# Editing a minibinder against a bacterial GNAT family acetyltransferase

Target sequence: MTPMRQPTVFVTDSPEPDDVALISDGLDEFNVLKAGINDRRALAVLVRDPDTQRVVGGLTGRTSLGLLFVDLFYLPSELRGAGLGSEILRQAEDEGRRRGCRTAVLYTISFQAPEFYQRNGWQKFGEIPSNPPGPSRVFMTKDLTELPCRSGTRG

Starting binder sequence: SAEEEFARQLMKFLNKLPDEQQVEFLSEMKDQLLRGAGDPEDRKEFAAFVRVFAEYVRRQAERRSRKGSGSSQ

The predicted pose of the binder on its target:
């Protein structure tokens, strides 16, 4: 194909999946050290209403190459405040450990409870403050190889 | 700037990961940040990511030069 003489630059809030894949494939061309293993697996910890049998909340993510990525986490307000969120997160972490993951990563907005994740053993590793002041964007990590959150088995 | 500091924080974390996980982390970061790239606040985060990605590519090129004699084909 002839190179474009004047490329068009445009902004969209609805990129096509194939266009995003093109960018992703281009990034892969710079990776001479990529393992060549594709072990990406979806992960979900779901909350089911026992009366209706419908899913009403939970957590989604994926694992890949020993990393656990936590993506979406939703719990209706009537289910908050009783430790269910921590239990959901713990089960996701345990599944990551079972799959062989050593490190977990997530990205959140500061009003979506970075303190909740910190109470569950996650640490901030990156944060960019907003301007004007407001909620910040926070990247968090947890070392999954330390102390599984099980009851007190002593060595 | 805030973007430069954020980029340094991300690079520090990236450097702790094994090489094969570095690419996977960068790919996930790209996916998450592209979802918000039209938002002015998300542009700061994306700019920081671009800095981290550029530094990663530069380091990989240096590693190939130091190791490399001959083609890596």
């Amino acid at each position: 194909m002839t190179p474009m003489r004047q490329p068009t630059v445009f902004v969209t809030d609805s990129p096509e999946p194939d266009d995003v894949a093109l960018i992703s494939d281009g990034l892969d061309e710079f990776n001479v050290l990529k393992a060549g293993i594709n072990d990406r697996r979806a992960l979900a910890v779901l909350v089911r209403d026992p009366d209706t049998q419908r899913v009403v909340g939970g957590l989604t993510g994926r694992t890949s190459l020993g990393l656990l990525f936590v993506d979406l986490f939703y719990l209706p307000s009537e289910l908050r405040g009783a430790g269910l969120g921590s239990e959901i997160l713990r089960q996701a972490e345990d599944e990551g450990r079972r799959r062989g993951c050593r490190t977990a990563v997530l990205y959140t907005i500061s009003f979506q409870a970075p303190e909740f994740y910190q109470r569950n053993g996650w640490q901030k590793f990156g944060e960019i403050p907003s301007n004007p002041p407001g909620p910040s964007r926070v990247f968090m990590t947890k070392d999954l190889t330390e102390l599984p959150c099980r009851s007190g088995t002593r060595g | 700037s805030a973007e430069e500091e954020f980029a340094r924080q991300l690079m520090k974390f990236l450097n702790k990961l094994p090489d094969e996980q570095q690419v996977e982390f960068l790919s996930e970061m790209k996916d998450q940040l592209l979802r918000g790239a039209g938002d002015p606040e998300d542009r700061k985060e994306f700019a920081a990511f671009v800095r981290v990605f550029a530094e990663y590519v530069r380091r990989q090129a240096e590693r190939r030069s130091r190791k490399g004699s001959g083609s890596s084909q």

All structures and changes in binding described here are computed predictions, unconfirmed by measurement.

## Variant 1

What do Q21Y, V23Q and K30L do to the starting binder?

Prediction: These helix 2 edits are expected to reduce affinity sharply. Originally, binder Q21 hydrogen-bonds to the target's L65 backbone, while V23 and K30 touch target N31 and S24. The variant cannot be placed reliably, so the cause is unclear.

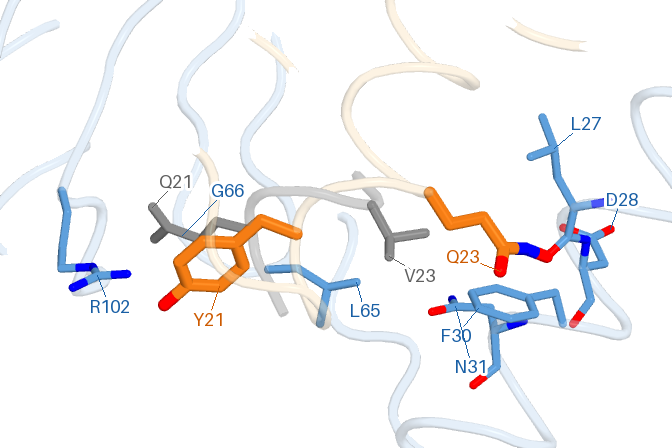
V23Q and Q21Y, with old side chains gray, new ones orange, and target residues including N31 and L65 blue. In every panel, a dashed line is a polar contact in that particular model; only those that persist from model to model count as bonds in the text.

## Variant 2

How does D19Y fare in helix 2?

Prediction: It comes out neutral and is not kept. The aspartate has no stable partner, whereas tyrosine rests against target K34, a contact that apparently adds little.

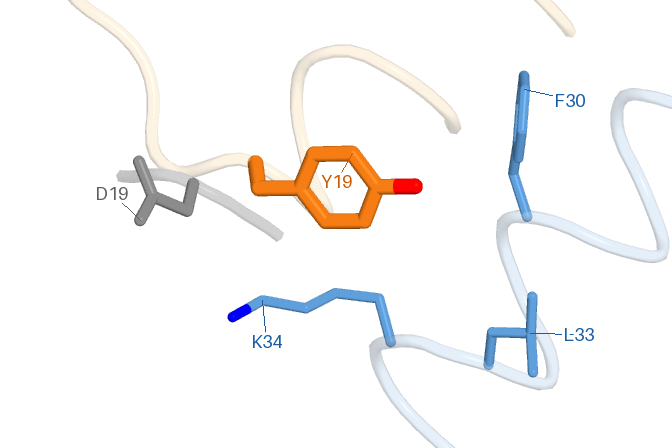
D19Y beside target F30, L33 and K34.

## Variant 3

What follows from F13K, E41D and D42N?

Prediction: The variant scores far below the starting design, with no dependable binding geometry. Beforehand, binder F13 lies against target V105, F125 and T141, D42 pairs with target R137, and binder E41 has no lasting contact. Placing a charge on that largely nonpolar patch is plausibly costly, though neutralizing D42 may also matter.

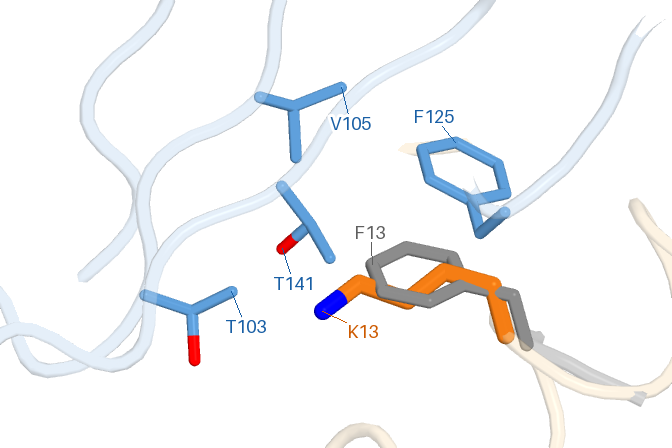
F13K, overlaid on the earlier pose, near target V105, F125 and T141.

## Variant 4

What does E45V do in helix 3?

Prediction: It is expected to enhance affinity and is carried forward. Glutamate touches target I128 and forms a salt bridge with R137; valine simply packs against R137. Binder L33 and D42 both gain contact with target Y107, suggesting that the smaller, nonpolar residue lets its neighbours settle closer.

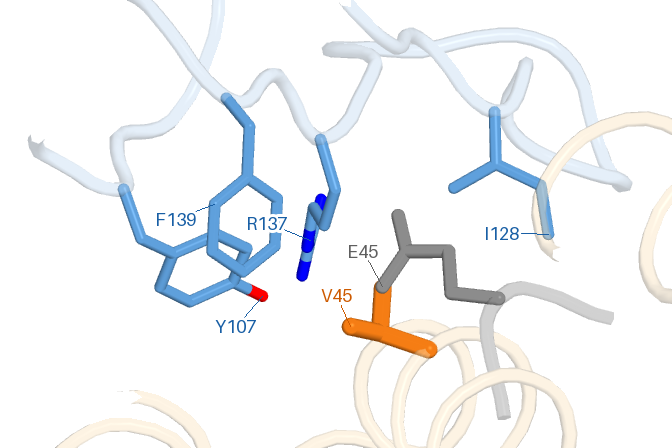
E45V among target Y107, I128, R137 and F139.

## Variant 5

How do E41R and Y56Q compare with the best design so far?

Prediction: They score about level and are dropped. Binder position 41 trades target S130 and N131 for a place beside the like-charged R137, and position 56 loses target F30. New contacts from binder M29 and Q32 to target F69 and D71 may compensate.

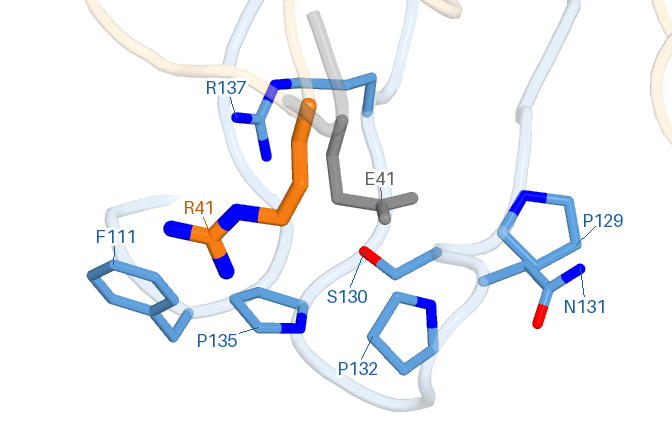
E41R near target S130, N131 and R137.

## Variant 6

What is the effect of D31Y?

Prediction: Affinity is expected to stay about the same, and the edit is set aside. Aspartate only grazes target R62, while tyrosine hydrogen-bonds to target D28. That bond may barely repay the cost of displacing water.

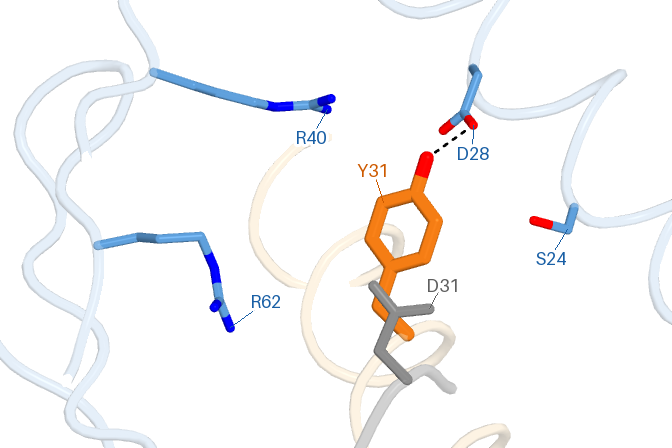
D31Y near target D28 and R62.

## Variant 7

What happens with F6S in helix 1?

Prediction: It comes out behind. Phenylalanine covers target G126, E127, I128 and F139. Serine retains I128 and hydrogen-bonds to the E127 backbone, which seems a poor exchange for the lost nonpolar packing.

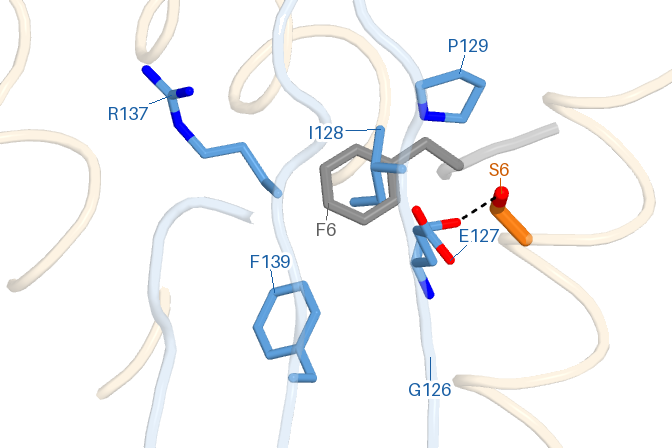
F6S beside target G126, E127, I128 and F139.

## Variant 8

How do D42E and V45I perform together?

Prediction: The pair is neutral and is not adopted. Binder E42 preserves the bonds to target Y107 and R137 and adds packing against Y107. Isoleucine reaches beyond valine's partner, target R137, to Y107, I128 and F139. The added contacts bring no evident advantage.

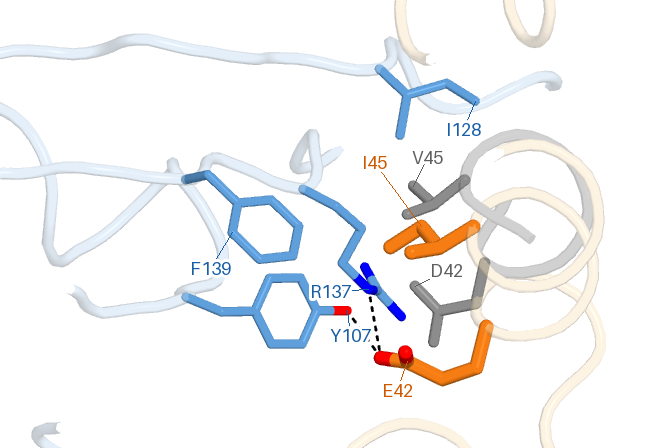
V45I and D42E with target Y107, I128, R137 and F139.

## Variant 9

How do A37V and D42E perform together?

Prediction: The pair comes out ahead and joins E45V in the best design so far. The longer acid again leans on target Y107 while keeping both polar bonds, and binder M29 gains target F69. Neither alanine nor valine at 37 holds a target contact, so the contacts do not readily explain the difference from variant 8.

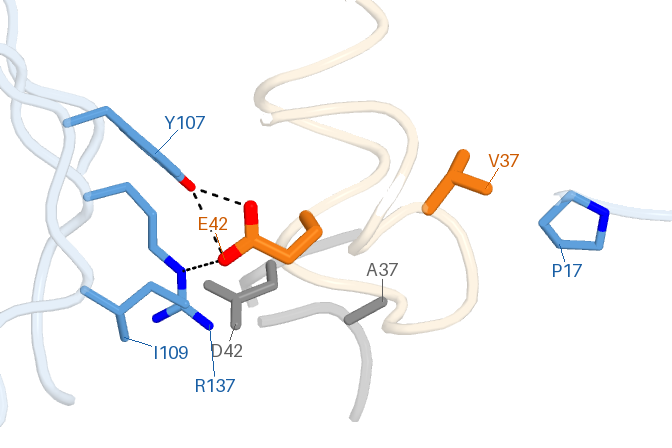
D42E and A37V with target P17, Y107, I109 and R137.

## Variant 10

What do K30H and E42M change?

Prediction: Together they are deleterious. Histidine extends position 30's reach from target S24 to V20 and I23. Methionine still touches target Y107 but forfeits the hydrogen bond to it and the salt bridge to R137, and binder K44 loses its bond to the target's N131 backbone. These polar losses may outweigh the new packing.

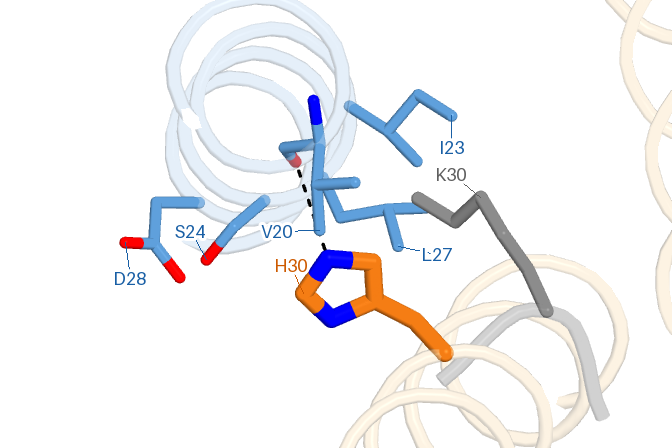
K30H beside target V20, I23 and S24.

## Variant 11

How does the binder respond to L10P?

Prediction: A large drop in affinity is expected. Leucine touches target F125 and F139, proline only F125. Proline also lacks the backbone NH needed for helical hydrogen bonding, so it probably disturbs helix 1.

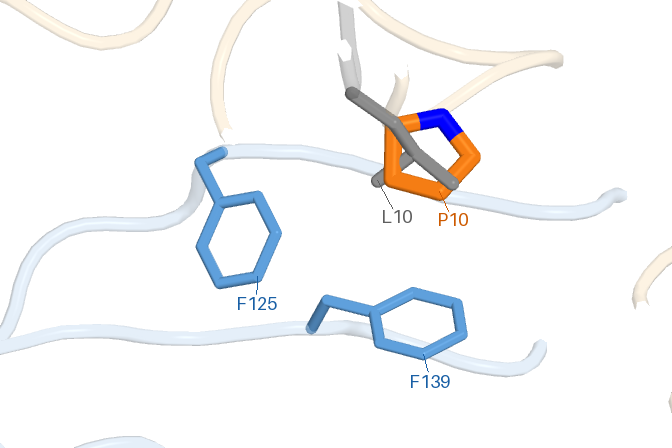
L10P next to target F125 and F139.

## Variant 12

What comes of E3M, F6L and D31E?

Prediction: The set is beneficial, and all three edits are kept. Binder E3 only brushes target I128, whereas M3 rests on target T12 and D13. Leucine retains phenylalanine's partners, and position 31 gives up a faint touch on target S24. Binder E4, S27 and V45 gain target V11, N31 and F139, respectively. Broader contact along helix 1 may help, but no edit is tested alone.

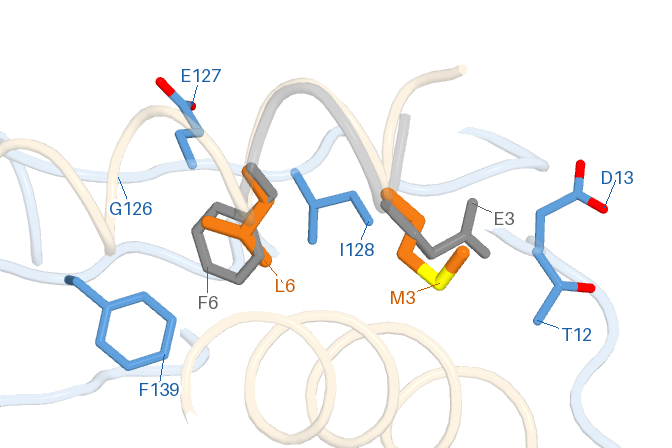
F6L and E3M near target T12, D13, I128 and F139, with the old binder overlaid on the new pose.

## Variant 13

Where do L6F, K30R and S69G leave the design?

Prediction: It scores far below the best design so far. Binder K30 packs against target L27 and pairs with target D28; arginine merely skims L27. Position 6 keeps its partners, but binder A2, E4 and F46 lose contacts, perhaps because the bulkier ring alters the fit. Binder position 69 stays unengaged.

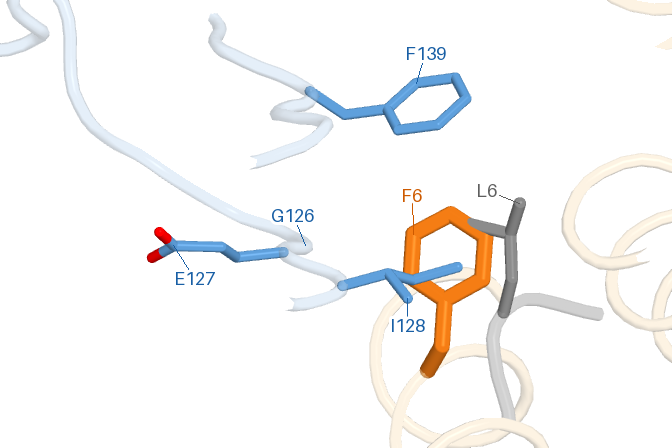
L6F against target G126, E127, I128 and F139.

## Variant 14

What if L6F and K30R come with E41Q?

Prediction: This set comes out behind, though less severely. Arginine exchanges target L27 and D28 for V20 and S24, while binder positions 6 and 41 keep their partners. Binder A2 and E4 again lose target I128 and V11, which casts suspicion on the shared edits without separating them.

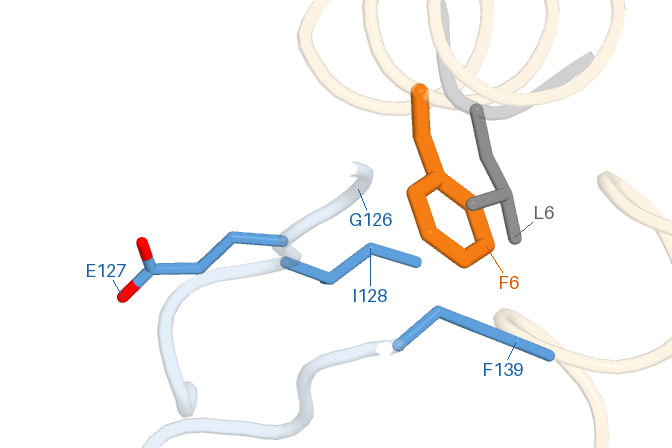
L6F alongside target G126, E127, I128 and F139.

## Variant 15

How do E28G, Q32M and F49A fare?

Prediction: They are expected to reduce affinity. Glycine removes salt bridges to target R40 and R62 and may loosen helix 2, while alanine abandons target L27. Methionine packs against target F69, L106 and Y107, where glutamine makes only glancing contacts, and binder E31 picks up both arginines, but these gains appear insufficient.

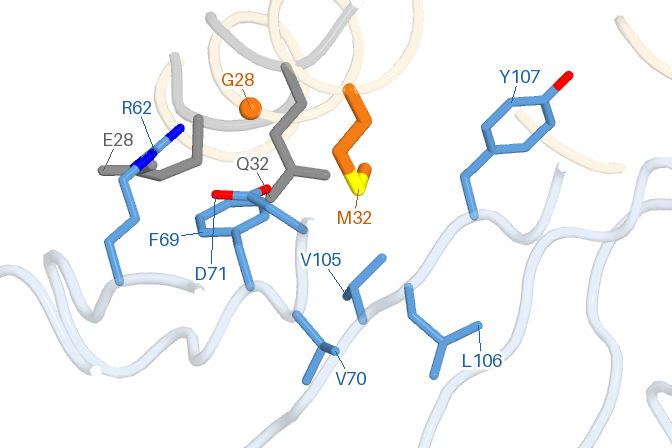
Q32M and E28G near target R62, F69 and Y107.

## Variant 16

What results from A2M, S27E and R51D?

Prediction: The combination is strongly deleterious, and the binder shifts on the target. Position 2 keeps target P129 but loses I128, position 27 loses its hydrogen bond to target N31, and position 51 no longer grazes target V11. Glutamate may fit poorly in serine's place, though the shift obscures each edit's role.

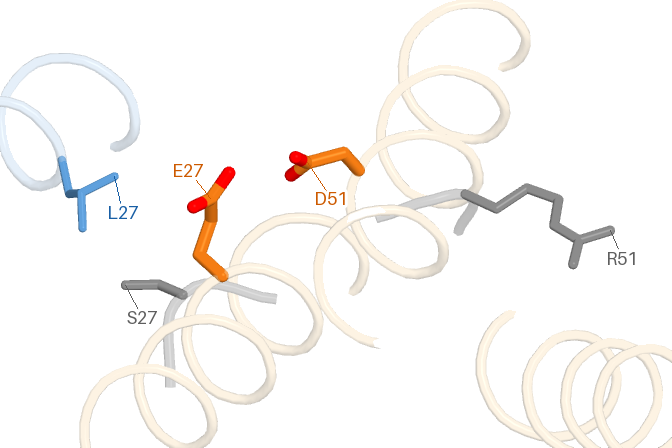
S27E and R51D with target L27, the old binder overlaid on the new pose.

## What this target wants from a binder

The best design overall is variant 12, which carries E3M, F6L, D31E, A37V, D42E and E45V and comes out far ahead of the start in the prediction.

Final sequence: SAMEELARQLMKFLNKLPDEQQVEFLSEMKEQLLRGVGDPEERKVFAAFVRVFAEYVRRQAERRSRKGSGSSQ

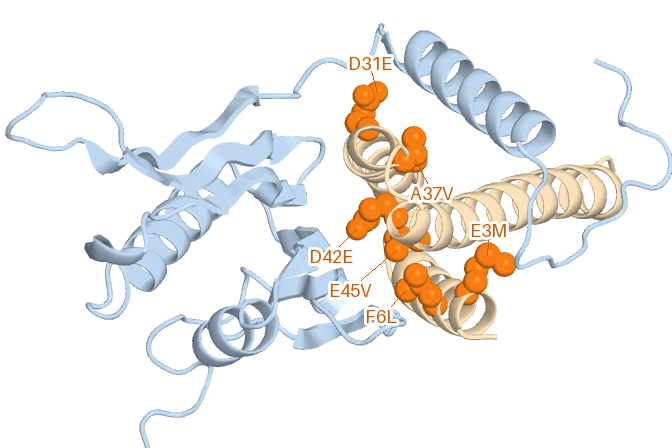
The final complex, with the target pale blue, the binder pale orange and side chains that differ from the start as orange spheres.

The predictions favor nonpolar side chains against the target's strands. Binder L6, L10, F13, F25, M29 and L33 cover a surface that includes target V105, Y107, F125, I128 and F139, with binder M3 extending onto a nearby loop. At binder position 45, valine is preferred to glutamate. Binder F46, F49, V50 and F53 meet the target's helical V20, I23, L27 and F30, though most of these contacts go untested.

Around this core, the favored design matches charges: binder E24 and E28 with target R40, E28 also with target R62, E42 with target R137, and K30 with target D28. Binder Q21 and S27 supply hydrogen bonds. Support for these choices comes from the modelled structure and combined edits.

The predictions argue against serine at binder position 6 and proline at 10 and, less directly, against a charge at 13, replacing K30, or removing the acids at 28 and 42. An extra contact alone, as with tyrosine at 19 or 31, need not raise predicted affinity.